The binder covers a largely hydrophobic surface of the mRNA interferase MazF from Nocardiopsis, where strand and helix side chains lie beside a few acidic residues.

Target sequence: METEEGEQERKPYVVVSNNQRNRALGDCLAVRLTTTRKEAYTTVVPLGPADAPLRGYVLCDEITLLFNDELLEDIGALSHATMTTVATGLKAALGLP

Starting minibinder, 63 residues: ELSEEEKELFKEIIELLKKAPNMSREDRRKLVEYTFRIIARFARTGSSKAAIALLYLLLSAAQ

Backbone model:
């Protein structure tokens, strides 16, 4: 999953929808990456040292839609371990096993 | 039971669905955001079957 900046204020997001779907539809599903401290919860995924220089928390229950022309800059990728934890957080947010 | 905030989210979803197929890009974003917020709320309370059923009903109404 790529980490992208979206919206007018250049806020960071993590793209969580697959690339084939994103290319076909011209948009993607994303969750917000924030530096605001959040309490530990199964849908809040803190970034670790392997994700440097990216820092913060992935908010898996704040899913949004971003259009391709809103993706301003690819600012990096989260580690495989963090993306696995994000997948678990997304399942929790949606009530999936 | 739904909180006042959750009732407002449902009202917003219904208003957005009334605009289909003429929803703006921002309307489509709001629909995605609000729908997932409701699903997440029901999943947190252990009501995921209810959330899925309600989402199914809302999508059916949009057609």
């Amino acid at each position: 999953m790529e980490t992208e900046e979206g919206e007018q204020e250049r806020k960071p997001y993590v793209v969580v929808s697959n690339n084939q779907r994103n290319r076909a539809l011209g948009d993607c599903l994303a969750v917000r990456l924030t530096t605001t401290r959040k309490e530990a919860y199964t849908t809040v995924v803190p970034l670790g040292p392997a994700d440097a220089p990216l820092r913060g928390y992935v908010l898996c229950d704040e899913i949004t839609l971003l259009f391709n022309d809103e993706l301003l800059e690819d600012i990096g990728a989260l580690s495989h371990a963090t993306m696995t934890t994000v997948a678990t957080g997304l399942k929790a947010a949606l009530g999936l096993p | 039971e739904l909180s006042e905030e959750e009732k407002e989210l449902f009202k917003e979803i219904i208003e957005l669905l009334k605009k289909a197929p003429n929803m703006s890009r921002e309307d489509r974003r709001k629909l995605v955001e609000y729908t997932f917020r409701i699903i997440a709320r029901f999943a947190r309370t252990g009501s995921s079957k209810a959330a899925i059923a309600l989402l199914y009903l809302l999508l059916s109404a949009a057609q």

At the outset, the binder's second helix makes the contacts, resting against target I63, T64, L65, F67 and L94 and pairing arginines with target D27, D69 and E70. All structures and binding effects here are computed, not measured, and may be mistaken. Each trial makes substitutions in the parent sequence, the best binder so far.

## Trial 1: Positions 29 and 39

Binder R29 forms a salt bridge with target E70, touches target L65 and hydrogen-bonds to its backbone. Binder I39 rests on target L94. Any binding penalty from R29→F/I39→T?

Result: Yes, a large predicted penalty. The variant cannot be placed reliably on the target. Lost polar bonds, an awkward ring or poorer hydrophobic packing could each contribute.

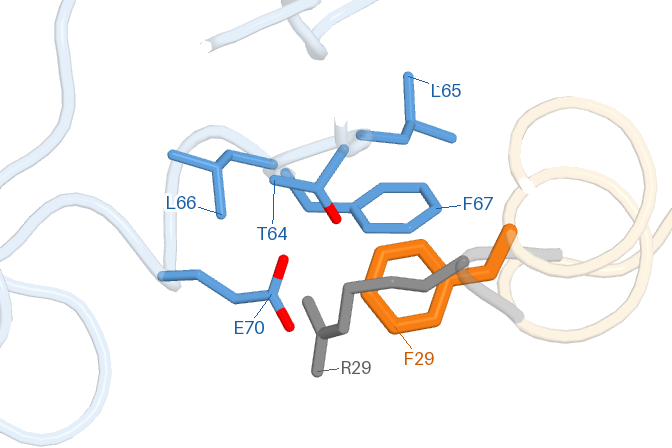
R29→F, with the old side chain gray, the new one orange, and target T64, L65, L66, F67 and E70 blue. Throughout, dashed lines are the polar contacts of just the one model drawn; only those that persist from model to model count as bonds in the text.

## Trial 2: Position 38

Binder I38, in helix 2, has no lasting contact with the target. What's the verdict on I38→T?

Result: Favourable: predicted binding improves greatly, and T38 enters the parent sequence. Threonine makes no lasting contact either, but the binder shifts. It leaves target T64, while binder P21 and R28 reach target L25 and binder V32 meets target L29. The benefit seems indirect, through the altered pose.

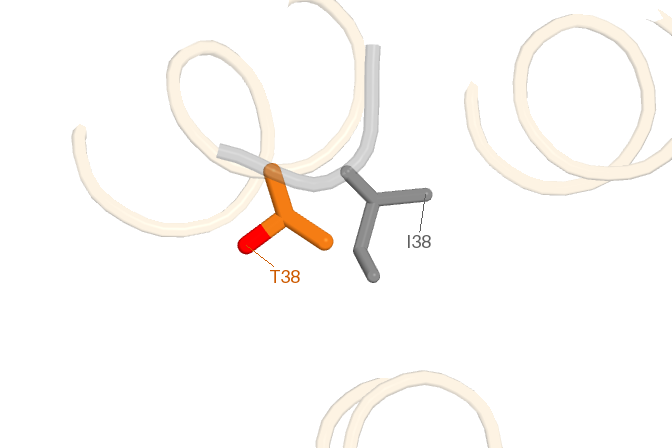
I38→T, with the earlier binder overlaid on the variant's pose and no target residue near enough to draw.

## Trial 3: Position 59

Binder L59, in helix 3, lies against target S17 and L29 and shares a backbone hydrogen bond with target N18. If the binder carried L59→F, would its binding get stronger?

Result: No, it is predicted to weaken instead. Phenylalanine keeps those contacts and adds target V16. Elsewhere, binder R28 gains target F67, but binder A51 loses target L96. The larger ring may nudge helix 3 out of place.

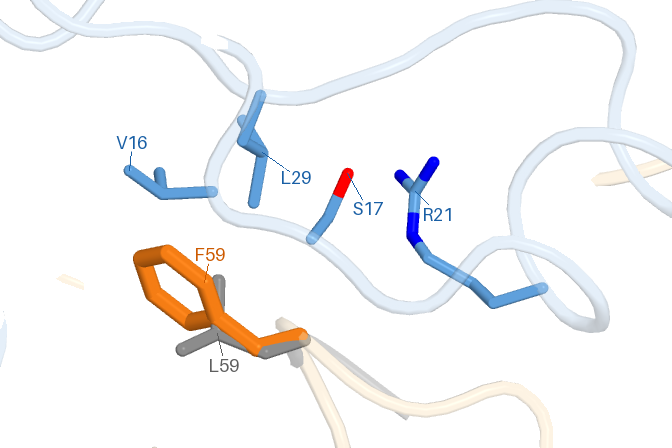
L59→F beside target V16, S17, R21 and L29.

## Trial 4: Positions 20, 40 and 60

Three small binder residues only graze the target: A20 at target L25, A40 at target L94, and S60 at target N18 and R21. Is A20→L/A40→G/S60→A an upgrade?

Result: No, a steep downgrade in predicted binding. Binder L20 settles against target L25, but binder A43 and A51 both lose target L96. Glycine may loosen helix 2, although the three effects cannot be separated.

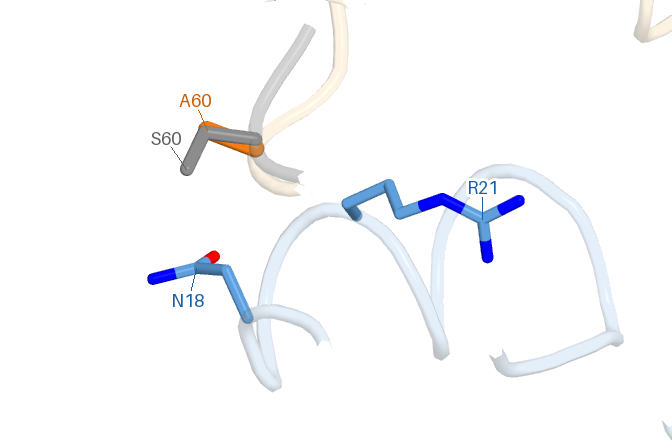
S60→A beside target N18 and R21.

## Trial 5: Position 21

Binder P21, in helix 1, sits against target L25. Any binding penalty from P21→K?

Result: None; it's a predicted bonus, and K21 is kept. Lysine only brushes target A24 and L25, so the contacts do not explain the gain. Replacing proline may relieve a constraint on the helix backbone.

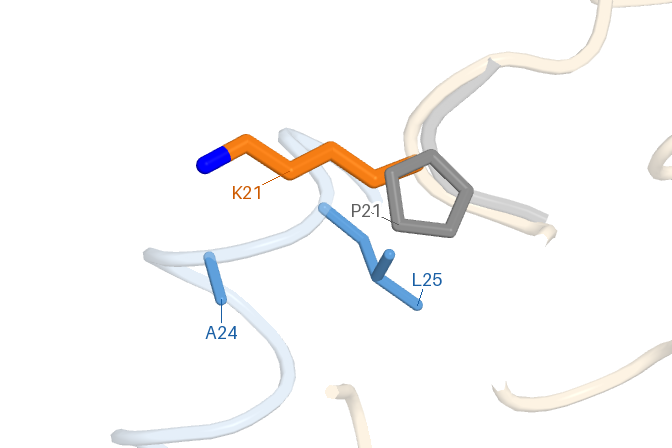
P21→K beside target A24 and L25.

## Trial 6: Positions 25 and 60

Binder R25 lies on target F67 and forms a salt bridge with target D69, while binder S60 skims target N18 and R21. What's the verdict on R25→G/S60→G?

Result: Unfavourable, with weaker predicted binding. Binder G25 hardly reaches target F67, G60 remains marginal, and the salt bridges to target D69 and E70 disappear. New contacts elsewhere, with target L25, K91 and P97, apparently cannot offset these losses and the flexibility of glycine.

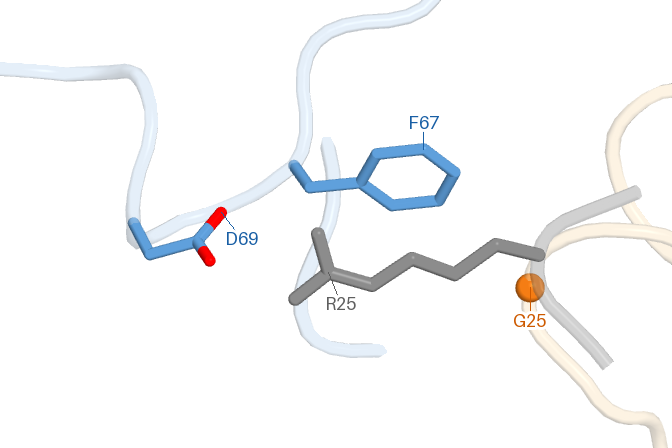
R25→G beside target F67 and D69.

## Trial 7: Position 60

Binder S60, at the end of helix 3, still only skims target N18 and R21. Would S60→Y make binding stronger?

Result: No, it is expected to weaken sharply. Tyrosine finds no stable partner, and binder A51 loses target L96. The ring may be too bulky to let helix 3 sit as before.

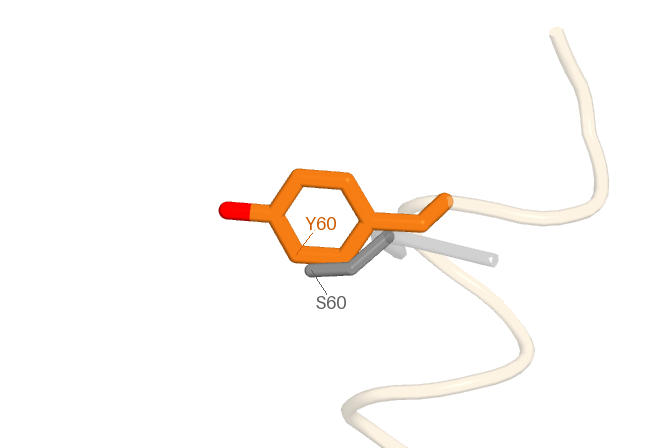
S60→Y, with the earlier binder overlaid on the variant's pose and no target residue near enough to draw.

## Trial 8: Positions 29 and 40

Binder R29 touches target F67 and bonds to target E70 and the target L65 backbone. Binder A40 grazes target L94. Is R29→I/A40→R an upgrade?

Result: Yes, a predicted upgrade, and both substitutions carry forward. Binder I29 keeps only target F67, R40 leans on target L94, and binder L59 gains target V16. Arginine's long carbon stem may cover the leucine better than alanine can. The polar bonds of binder R29 appear dispensable in this pairing.

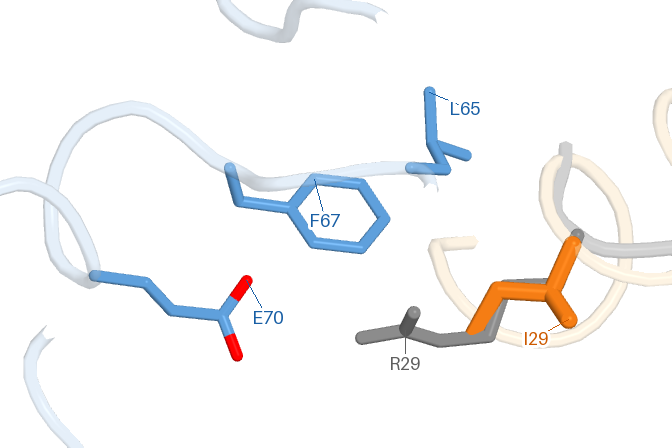
R29→I beside target L65, F67 and E70.

## Trial 9: Positions 25 and 28

Binder R25 engages target F67 and D69. Binder R28 pairs with target D27 and hydrogen-bonds to the backbone of target L25. Any binding penalty from R25→H/R28→V?

Result: Yes, a heavy predicted penalty, and no dependable pose emerges. Mostly neutral histidine and nonpolar valine lack arginine's charge and reach, which probably leaves both target aspartates without partners.

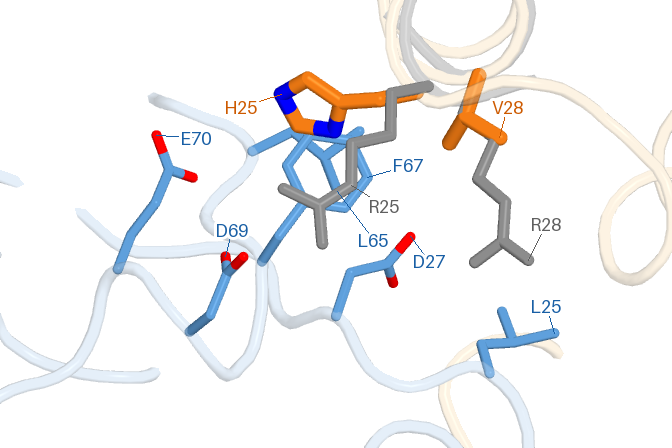
R25→H/R28→V overlaid on the parent's pose, near target L25, D27, F67 and D69.

## Trial 10: Positions 55, 60 and 63

Binder L55 rests on target L94, S60 brushes target N18 and R21, and the binder's terminal Q63 has no regular partner. What's the verdict on L55→I/S60→I/Q63→R?

Result: Unfavourable, with far weaker predicted binding and an uncertain placement. Isoleucine branches close to the backbone, so adding two might distort the fit of helix 3, but no single substitution can be blamed.

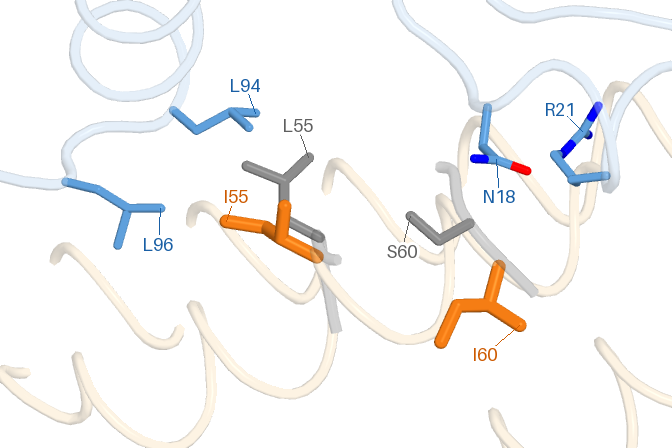
L55→I/S60→I overlaid on the parent's pose, near target N18, R21, L94 and L96.

## Trial 11: Position 36

Binder F36, in helix 2, spans target I63 and L94. If the binder carried F36→Y, would its binding get stronger?

Result: No, predicted binding stays about the same, and the parent sequence stands. Tyrosine keeps both contacts, and binder A62 picks up target Q20. The ring presumably does the same job with or without a hydroxyl.

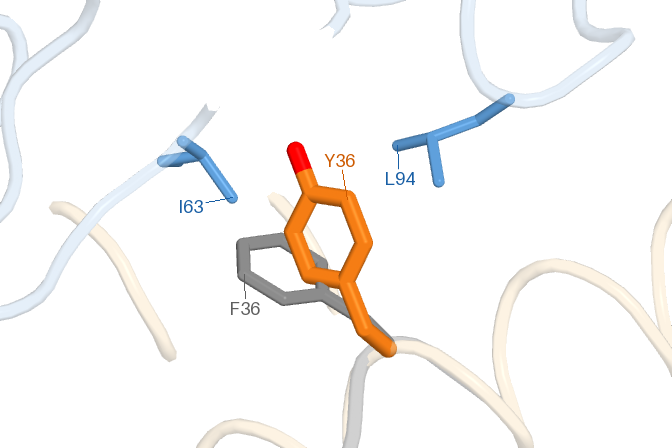
F36→Y beside target I63 and L94.

## Trial 12: Positions 28, 58 and 63

Binder R28 bonds to target D27 and L25. Binder L58 touches target L29 and hydrogen-bonds through its backbone to target R21, while binder Q63 remains unengaged. Is R28→A/L58→F/Q63→R an upgrade?

Result: No, a major predicted downgrade. Binder A28 loses both bonds and merely grazes target L65. Binder F58 keeps leucine's contacts and R63 finds no partner, making the missing arginine at 28 the likeliest cause, though it is not tested alone.

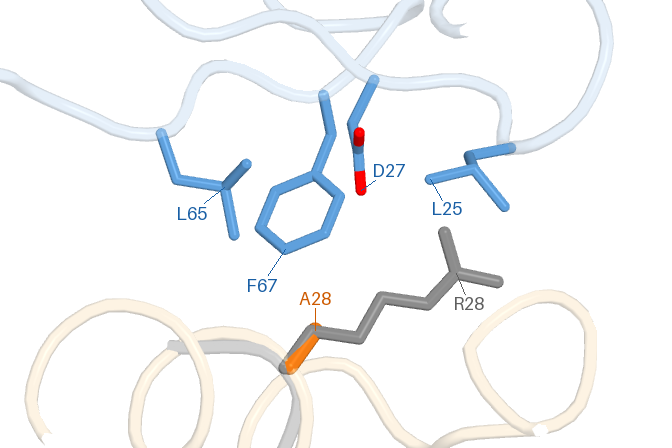
R28→A beside target L25, D27, L65 and F67.

## Trial 13: Positions 25, 28 and 58

Binder R25 and R28 pair with target D69 and D27, and binder L58 meets target L29 and R21. Any binding penalty from R25→H/R28→T/L58→F?

Result: Yes, the computed penalty is severe, with no trustworthy pose. Threonine is polar, but short and uncharged, so losing the two salt bridges is again a plausible explanation.

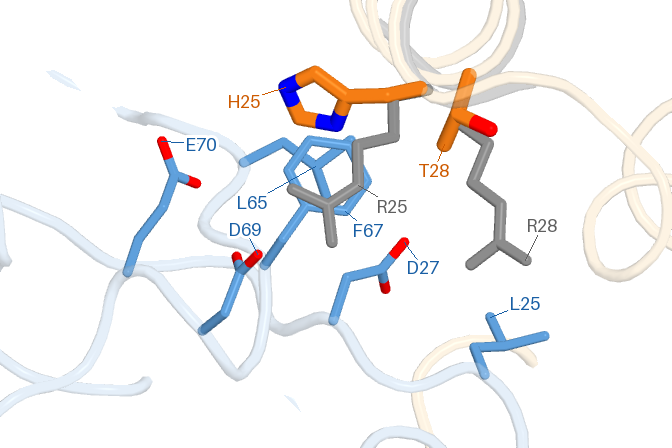
R25→H/R28→T overlaid on the parent's pose, near target L25, D27, F67 and D69.

## Trial 14: Positions 29, 51 and 61

Binder I29 sits on target F67, A51 sits on target L96, and A61 lightly touches target R21 and L25. What's the verdict on I29→M/A51→W/A61→E?

Result: Unfavourable, with much weaker modelled binding. The placement is too uncertain to reveal new contacts. Tryptophan may overcrowd the space that alanine fills against target L96, though the other substitutions could also matter.

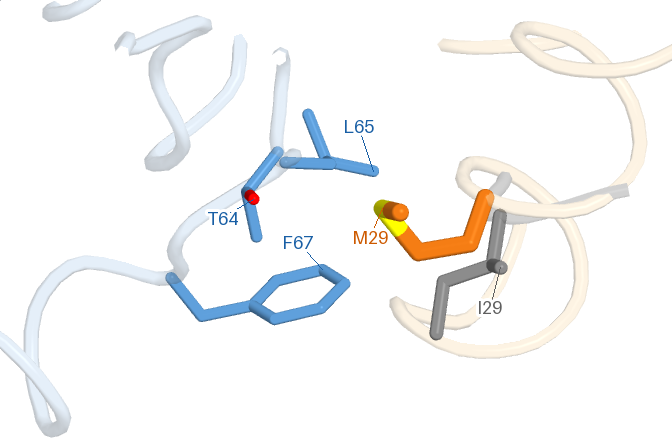
I29→M overlaid on the parent's pose, near target T64, L65 and F67.

## Trial 15: Positions 48 and 60

At opposite ends of helix 3, binder S48 just reaches target L96 and P97, and binder S60 just reaches target N18 and R21. Would S48→Y/S60→N make binding stronger?

Result: Yes, it is predicted to get stronger, and both join the parent sequence. Binder Y48 lies against target P97, and N60 against target N18. Aromatic rings often pair well with proline, and a modest amide may suit the polar site at the other end. Either or both could supply the gain.

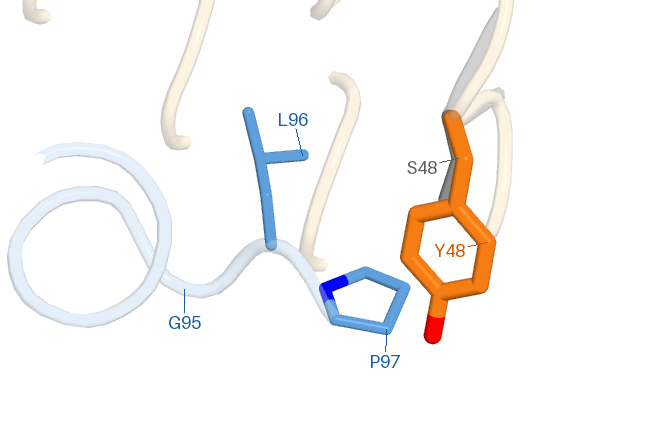
S48→Y beside target G95, L96 and P97.

## Trial 16: Positions 36, 52 and 61

Binder F36 contacts target I63 and L94. Binder I52 grazes target L96, and A61 grazes target R21 and L25. Is F36→L/I52→N/A61→G an upgrade?

Result: Yes, a predicted upgrade, and all three are kept. Binder L36 retains only target I63, N52 brushes target K91 and L96, and G61 brushes target R21. Binder A20 now rests on target L25. The binder may settle more comfortably, but the contacts offer no clear explanation.

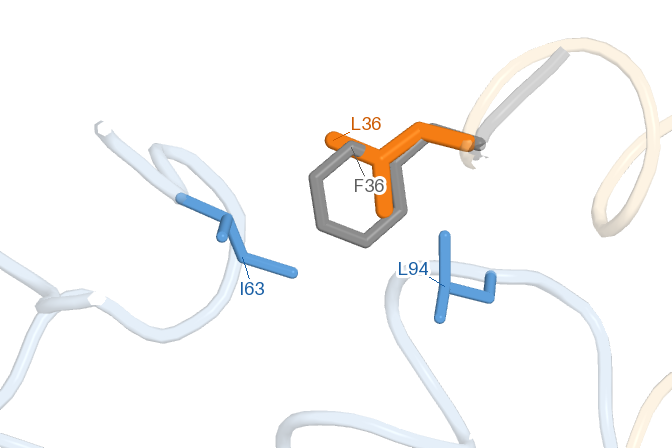
F36→L beside target I63 and L94.

## What the target wants

The best design overall comes from trial 16 and is predicted to bind far better than the start. It carries P21→K/R29→I/F36→L/I38→T/A40→R/S48→Y/I52→N/S60→N/A61→G.

Final sequence: ELSEEEKELFKEIIELLKKAKNMSREDRIKLVEYTLRTIRRFARTGSYKAANALLYLLLNGAQ

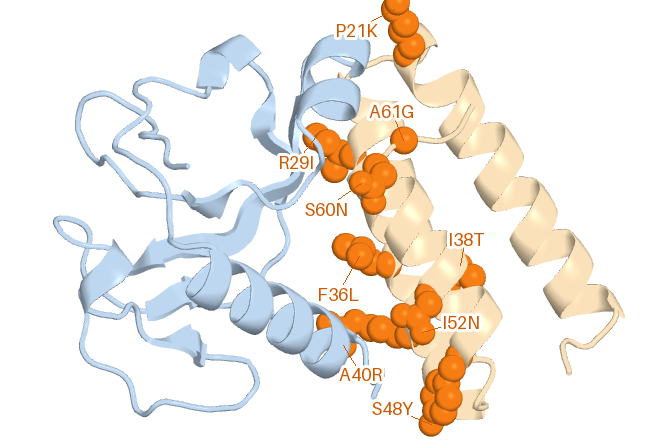
The final complex, with the target pale blue, the binder pale orange, and side chains that differ from the start as orange spheres.

The predictions favour arginines at binder positions 25 and 28, facing target D69 and D27. Every trial removing either fares worse, although each also changes something else.

They also favour a mostly aliphatic face. In helix 2, binder I29, V32, L36 and I39 cover target F67, L29, L65, I63 and L94, supported by binder R40. In helix 3, binder L55 meets target L94, while binder L58 and L59 cover target L29 and make backbone hydrogen bonds to target R21 and N18. Alanines at binder 43 and 51 and a tyrosine at 48 fit the target's tail around L96. Binder T38 and K21 each improve predicted binding despite little or no direct contact.

The predictions discourage aromatic rings at binder 59 and 60 and, less certainly, glycines in helix 2 or bulk at 51. Several weaker variants lose the contact between binder A51 and target L96, so a new contact appears most useful when it leaves that fit intact.